# Designing a minibinder for 4a-hydroxytetrahydrobiopterin dehydratase

Target sequence: MELSDERCVPCRDGAPTLTSEDLETLLPNLDGWQVVDHHHFHKLWSFPDFQSALDWINRAGAVCEEAGHHADFSLGWGRAEAVIYTHKVDGLTRADAVLAAKLDAIGATPATSNGDYAAASPGSGSESEALSSMV

Starting binder: MIEMFPEENGFTIVILIYDPDNDEYLTIYIEFAKGFMKQEEGEKIAQKIYNNLKKLQDERLRRKQ

Modelled complex:
């Protein structure tokens, strides 16, 4: 059974947070997610334009709604980012890793994570014709 | 809920969708660089995302009955 097939178990009663050993076991099942401060998962996706990123965000939001577990997303021209952690425990749970795997399974072409993922958006998209195709 | 925040280099629209089953929000920040599109057009995009996801949430909640 793939990690992405698991059900996100609701976090109640102070669910335990993931240990470093848990993360070492789980991360090989994830595609390019980084662990930040042992507190959240972060990943960046690159796309050829705004519409592609927008389409992905709609699919990602649907995955969250179906899973009953949520993320904080950011979207701009040619990029999307996700931050996943369980707010109730202010940290990482297994459900966060399951959600990350489900987002990986959407089948969009993800950004190659090479350490520059936060810097790379070309913000000067002056393509007025692209706006008409976003509807 | 949809909120718009002007910024020096454009504007940001934030979409918040409350999930009553989990007492949490789904949050989407949409960043629009200066000159990319008008605020009204950005608001329409955000509204379509909100409507789509809210519909999915409503369907999920209805299935629980």
């Amino acid at each position: 059974m793939e990690l992405s097939d698991e059900r996100c178990v609701p976090c109640r009663d102070g669910a335990p947070t993931l240990t470093s050993e848990d993360l070492e076991t789980l991360l090989p099942n994830l595609d390019g997610w980084q662990v930040v401060d042992h507190h959240h998962f972060h990943k960046l996706w690159s796309f050829p334009d705004f519409q592609s990123a927008l389409d992905w965000i709609n699919r990602a939001g649907a995955v969250c709604e179906e899973a009953g577990h949520h993320a904080d997303f950011s979207l701009g021209w040619g990029r999307a980012e996700a931050v996943i952690y369980t707010h109730k425990v202010d940290g990482l749970t297994r459900a966060d890793a399951v959600l990350a795997a489900k987002l990986d399974a959407i089948g969009a072409t993800p950004a190659t994570s090479n350490g520059d993922y936060a810097a790379a958006s070309p913000g000067s998209g002056s393509e007025s014709e692209a706006l008409s195709s976003m509807v | 809920m949809i909120e718009m925040f002007p910024e020096e280099n454009g504007f940001t629209i934030v979409i918040l969708i409350y999930d009553p089953d989990n007492d949490e929000y789904l949050t989407i920040y949409i960043e629009f660089a200066k000159g990319f599109m008008k605020q009204e057009e950005g608001e329409k995009i955000a509204q379509k995302i909100y409507n789509n996801l809210k519909k999915l949430q409503d369907e999920r909640l209805r299935r629980k009955q």

Every structure and outcome here is a computer model's prediction, and none is a laboratory measurement.

## The third strand and the helix

Q: With the starting binder as the template, what comes of changing asparagine 22 to serine, tyrosine 29 to isoleucine and leucine 53 to tyrosine?

A: Predicted stability stays about level, so the template stands. In a binder loop, Ser22 loses a hydrogen bond to the backbone of target Gly68, while on the helix Tyr53 gains bonds to the backbone of target Ile57 and Gly61. Ile29 preserves the third strand's pairing with the target. The binder also shifts, parting its Leu26 from target Cys64 and Phe73, so gains and losses may cancel.

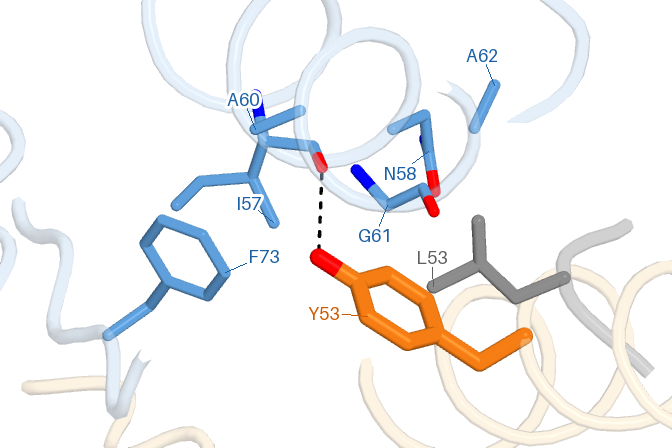
Leucine 53 to tyrosine near target Ile57 and Gly61, with the old side chain gray, the new one orange and target residues blue. These views use one predicted model apiece and draw its polar contacts as dashes; the discussion ignores those that don't recur across predictions.

Q: What does arginine 60 to proline do in the helix?

A: It is predicted to destabilize the complex. Arg60 forms a salt bridge with target Glu65 and hydrogen-bonds to its backbone, whereas proline makes no lasting contact. Lacking a backbone amide hydrogen, proline may also distort the helix.

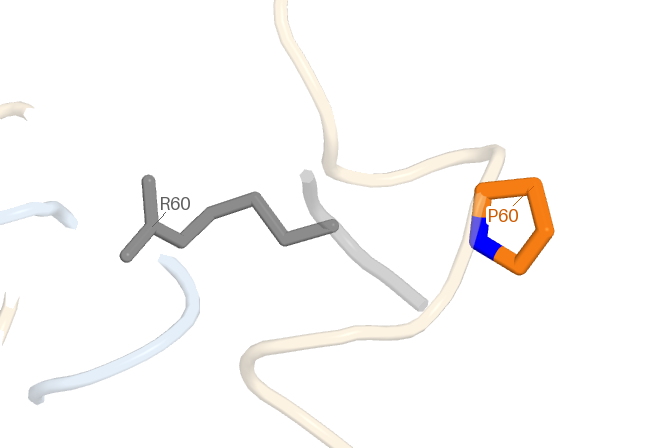
Arginine 60 to proline, with the old binder overlaid on the new pose and no target residue close enough to show.

Q: How about tyrosine 29 to phenylalanine, isoleucine 45 to methionine and asparagine 52 to valine?

A: This mutant is predicted to destabilize the complex severely. In the template, Tyr29 rests against target Ser74, while the helix sets Ile45 against target Leu54 and Asn52 just within reach of target Asn58. The mutant cannot be placed reliably, leaving no new contacts to explain the loss.

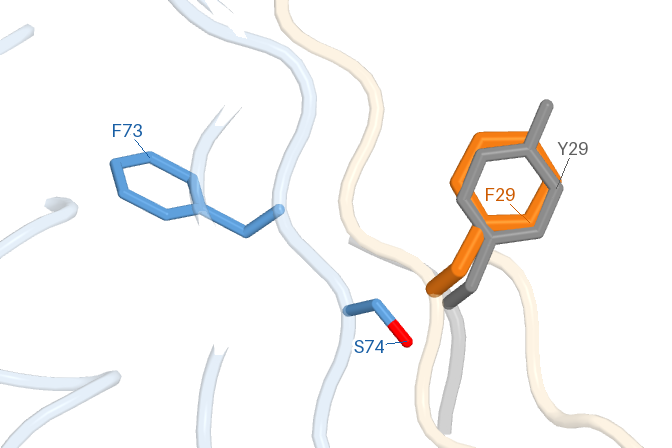
Tyrosine 29 to phenylalanine, overlaid on the template's pose beside target Phe73 and Ser74.

## A loop and the paired strands

Q: What happens on changing phenylalanine 36 to methionine?

A: The modelled complex is about as stable as before. Both side chains reach from a binder loop to target Phe50 and Trp77, suggesting that a flexible hydrophobic chain can stand in for the ring.

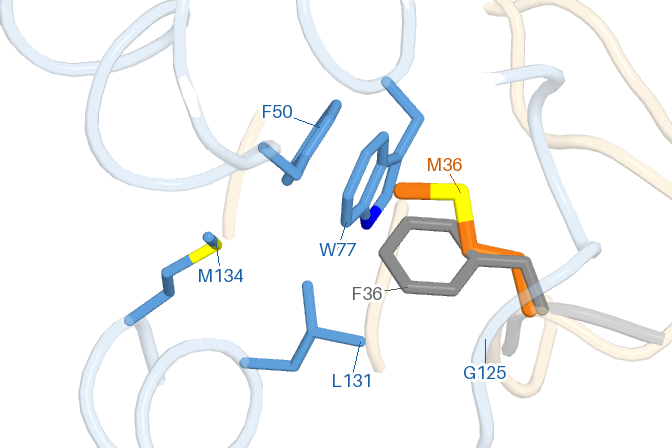
Phenylalanine 36 to methionine beside target Phe50 and Trp77.

Q: And tyrosine 29 to glutamate, methionine 37 to serine and lysine 48 to arginine?

A: The prediction hardly moves. Glu29 no longer leans on target Ser74 but keeps its backbone hydrogen bonds to target Phe73 and Leu75. Binder positions 37, in a loop, and 48, in the helix, have no persistent target contact either way.

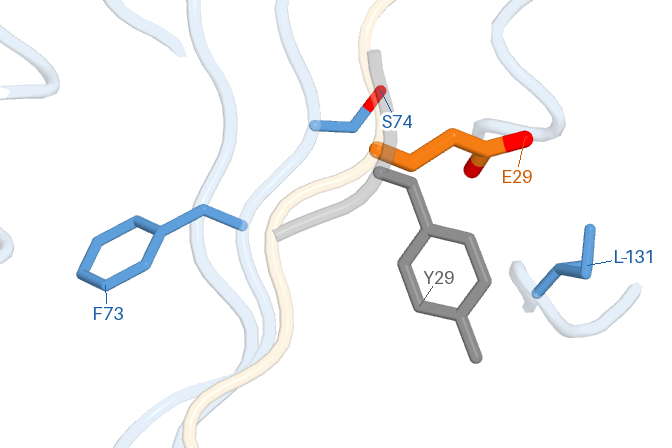
Tyrosine 29 to glutamate near target Phe73 and Ser74.

Q: What about the opposite charge, tyrosine 29 to arginine?

A: This is predicted to be roughly neutral. Arg29 retains both the backbone pairing and the contact with target Ser74, so charge seems to matter little here.

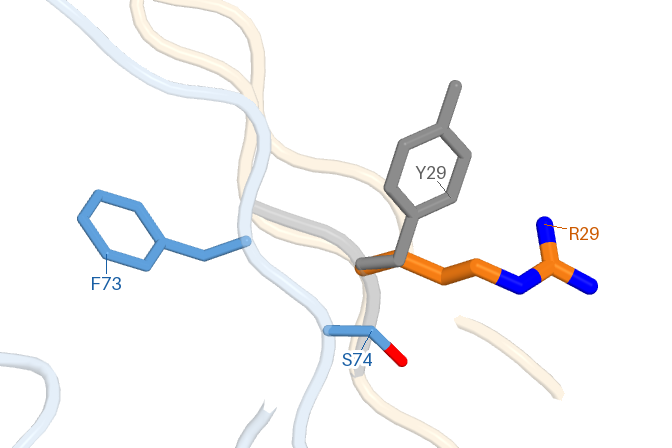
Tyrosine 29 to arginine next to target Phe73 and Ser74.

Q: How does tyrosine 29 to phenylalanine fare alone?

A: Computed stability is essentially unchanged. Removing the hydroxyl leaves the same contacts, and the position is probably tolerant because strands pair through their backbones. The earlier severe loss therefore points to Met45, Val52 or the combination of changes.

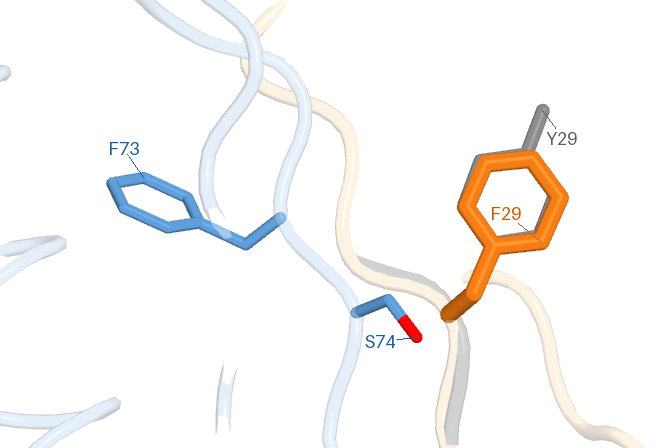
Tyrosine 29 to phenylalanine with target Phe73 and Ser74.

## Along the helix and across the sheet

Q: What is the effect of glutamate 41 to methionine?

A: There is no appreciable predicted effect, and the starting binder remains the template. Neither side chain at this helix position holds on to the target. Elsewhere, binder Asn22 settles against target Gly68 without evident benefit.

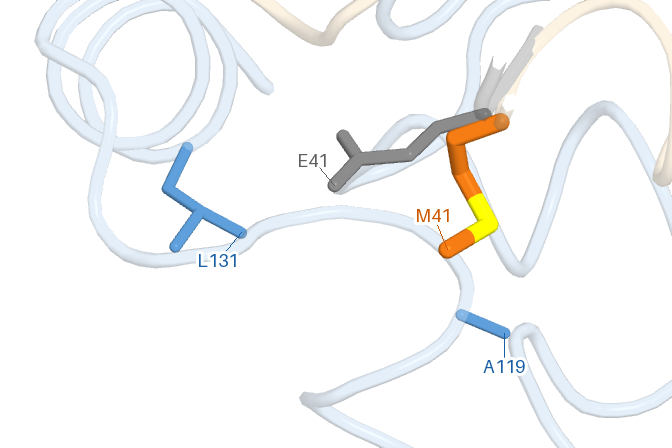
Glutamate 41 to methionine, shown with target Ala119 and Leu131.

Q: Further along the helix, what does isoleucine 49 to threonine do?

A: It is predicted to stabilize the complex, and this mutant becomes the template. Ile49 lies against target Leu54, whereas Thr49 meets target Asn58 and hydrogen-bonds to it. Threonine is branched like isoleucine but carries a hydroxyl, which likely suits the neighbouring amide.

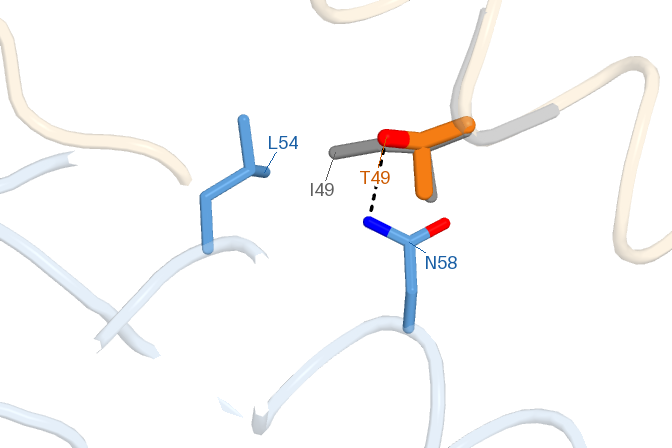
Isoleucine 49 to threonine near target Leu54 and Asn58.

Q: What follows from methionine 4 to leucine, isoleucine 17 to leucine and glutamate 43 to leucine?

A: Together they are predicted to stabilize the complex, and all three join the template. On the second strand, Leu17 fits against target Glu65, which Ile17 only grazes. Binder positions 4, on the first strand, and 43, on the helix, make no sustained target contact before or after. Closer packing may help, as may effects within the binder's fold, but no single change can take the credit.

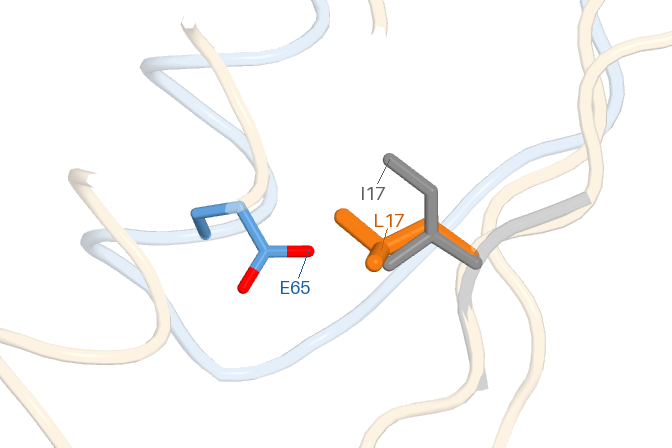
Isoleucine 17 to leucine beside target Glu65.

Q: How does the template respond to glutamate 24 to glutamine with leucine 56 to proline?

A: The pair is predicted to destabilize the complex greatly. In the template, third-strand Glu24 hydrogen-bonds to target His69 and the His70 backbone, and Leu56 covers target Ala62. No dependable arrangement emerges for the mutant. A proline disrupting the helix is a plausible cause, though untested alone.

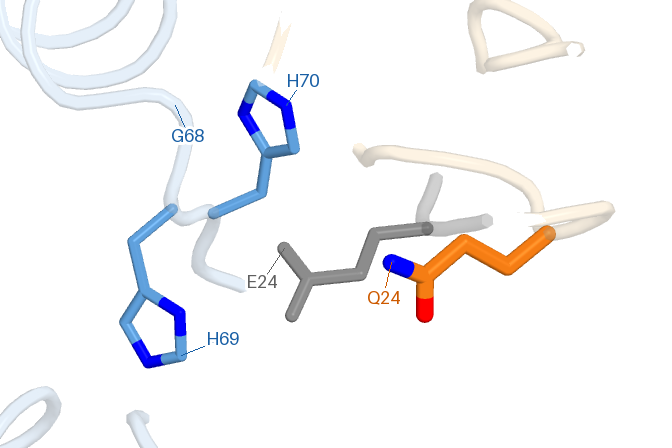
Glutamate 24 to glutamine, overlaid on the template's pose near target Gly68, His69 and His70.

Q: What about phenylalanine 36 to valine with leucine 53 to asparagine?

A: A large destabilization is predicted. The template's Phe36 sits against target Phe50 and Trp77, and its Leu53 against target Gly61 and Ala62. Valine may be too short and asparagine too polar for these patches, but the mutant's placement is too uncertain to confirm either idea.

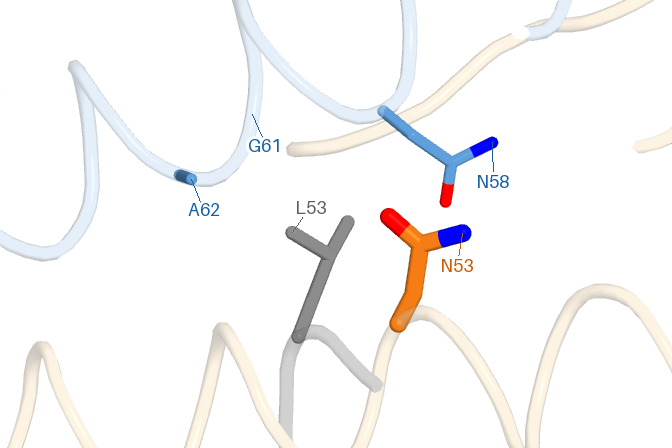
Leucine 53 to asparagine, overlaid on the template's pose near target Asn58, Gly61 and Ala62.

## Around the target's histidines and acidic patch

Q: What results from asparagine 22 to glutamate, glutamate 24 to aspartate and glutamine 39 to proline?

A: Predicted stability is much the same, and the template is kept. Binder position 22 trades target Gly68 for His70, while position 24 leaves target His69 and His70 to hydrogen-bond with His87. Binder Leu26 loses touch with target Gly61. Position 39 stays off the interface, and proline may be tolerated there because it lies near the helix's start.

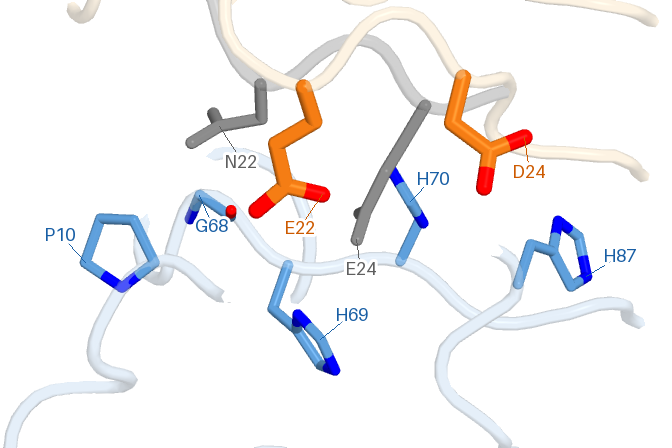
Asparagine 22 to glutamate and glutamate 24 to aspartate among target Gly68, His69, His70 and His87.

Q: What do aspartate 21 to glutamate and lysine 64 to serine do?

A: They are predicted to stabilize the complex, and both enter the template. Neither loop position 21 nor position 64, at the helix's end, consistently touches the target in either form, so the contacts leave this gain unexplained.

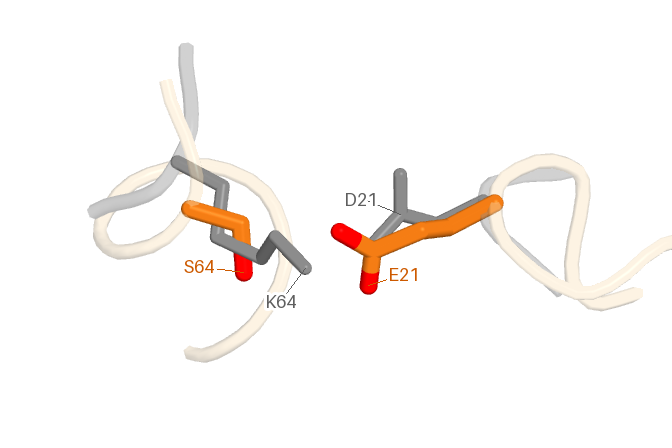
Aspartate 21 to glutamate and lysine 64 to serine, with no target residue near enough to draw.

Q: How about phenylalanine 32 to tyrosine, threonine 49 to serine and arginine 60 to serine?

A: This combination is predicted to destabilize the complex sharply. Third-strand Tyr32 still meets target Phe50, and Ser49 keeps the hydrogen bond to target Asn58 but loses the packing. Ser60 merely brushes target Glu65, giving up the salt bridge, the backbone hydrogen bond and contact with target Glu66. Binder Asp19 and Asn22 also lose hydrogen bonds to target His70 and Lys88, respectively. Losing arginine probably matters, as the Pro60 mutant also suggests, but the other changes may contribute.

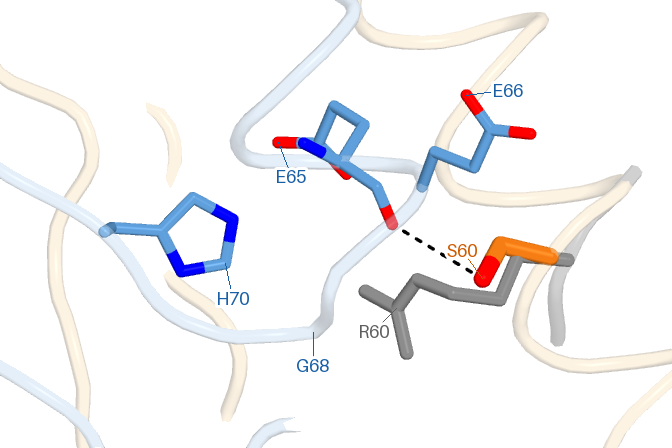
Arginine 60 to serine near target Glu65 and Glu66.

Q: What does glutamate 24 to aspartate do by itself?

A: It leaves predicted stability about where it is and is not carried forward. The shorter Asp24 stays against target His70 and adds a hydrogen bond to target His87. An extra polar contact need not help, perhaps because it competes with water.

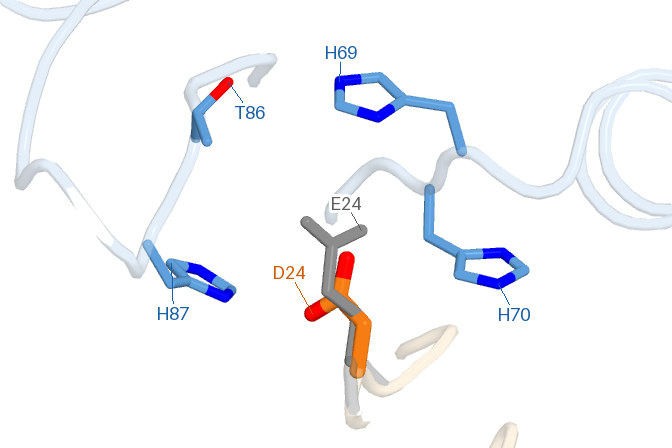
Glutamate 24 to aspartate beside target His70 and His87.

## The whole interface

The best design carries Leu4, Leu17, Glu21, Leu43, Thr49 and Ser64, and is predicted to form a far more stable complex than the starting binder, with a confidently modelled interface.

Final binder: MIELFPEENGFTIVILLYDPENDEYLTIYIEFAKGFMKQEEGLKIAQKTYNNLKKLQDERLRRSQ

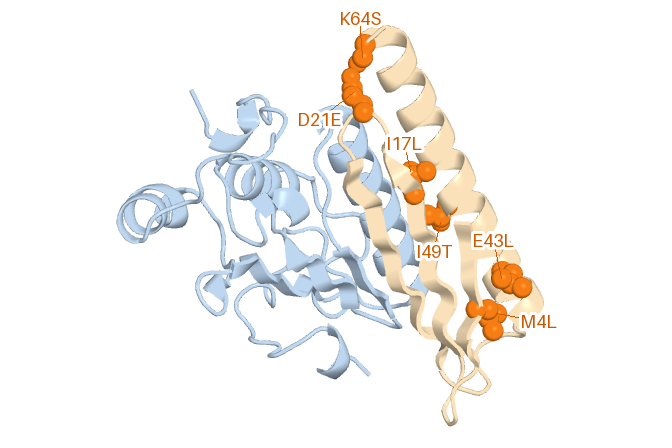
The final complex, with the target pale blue, the binder pale orange and side chains that differ from the start as orange spheres.

The predictions favor a binder strand whose backbone, at positions 27, 29 and 31, pairs with target Phe73 and Leu75. Position 29 accepts varied side chains. Around this pairing, hydrophobic binder residues Leu26, Ile28, Ile30, Phe32 and Ile45 cover a surface that includes target Phe50, Leu54, Ile57 and Phe73, and binder Glu31 forms a salt bridge with target Arg79. Binder position 36 suits phenylalanine or methionine.

On the binder's helix, the favored pattern is threonine at 49 for target Asn58, leucines at 53 and 56 over target Gly61 and Ala62, and arginine at 60 for target Glu65. Binder Leu17, Gln57 and Arg63 also engage the acidic patch of target Glu65 and Glu66.

The predictions argue against replacing Arg60 with a short, uncharged residue or putting proline in the stretch of helix that meets the target. More tentatively, since these changes appear only in combination, they disfavor Val36 with Asn53, and Met45 with Val52.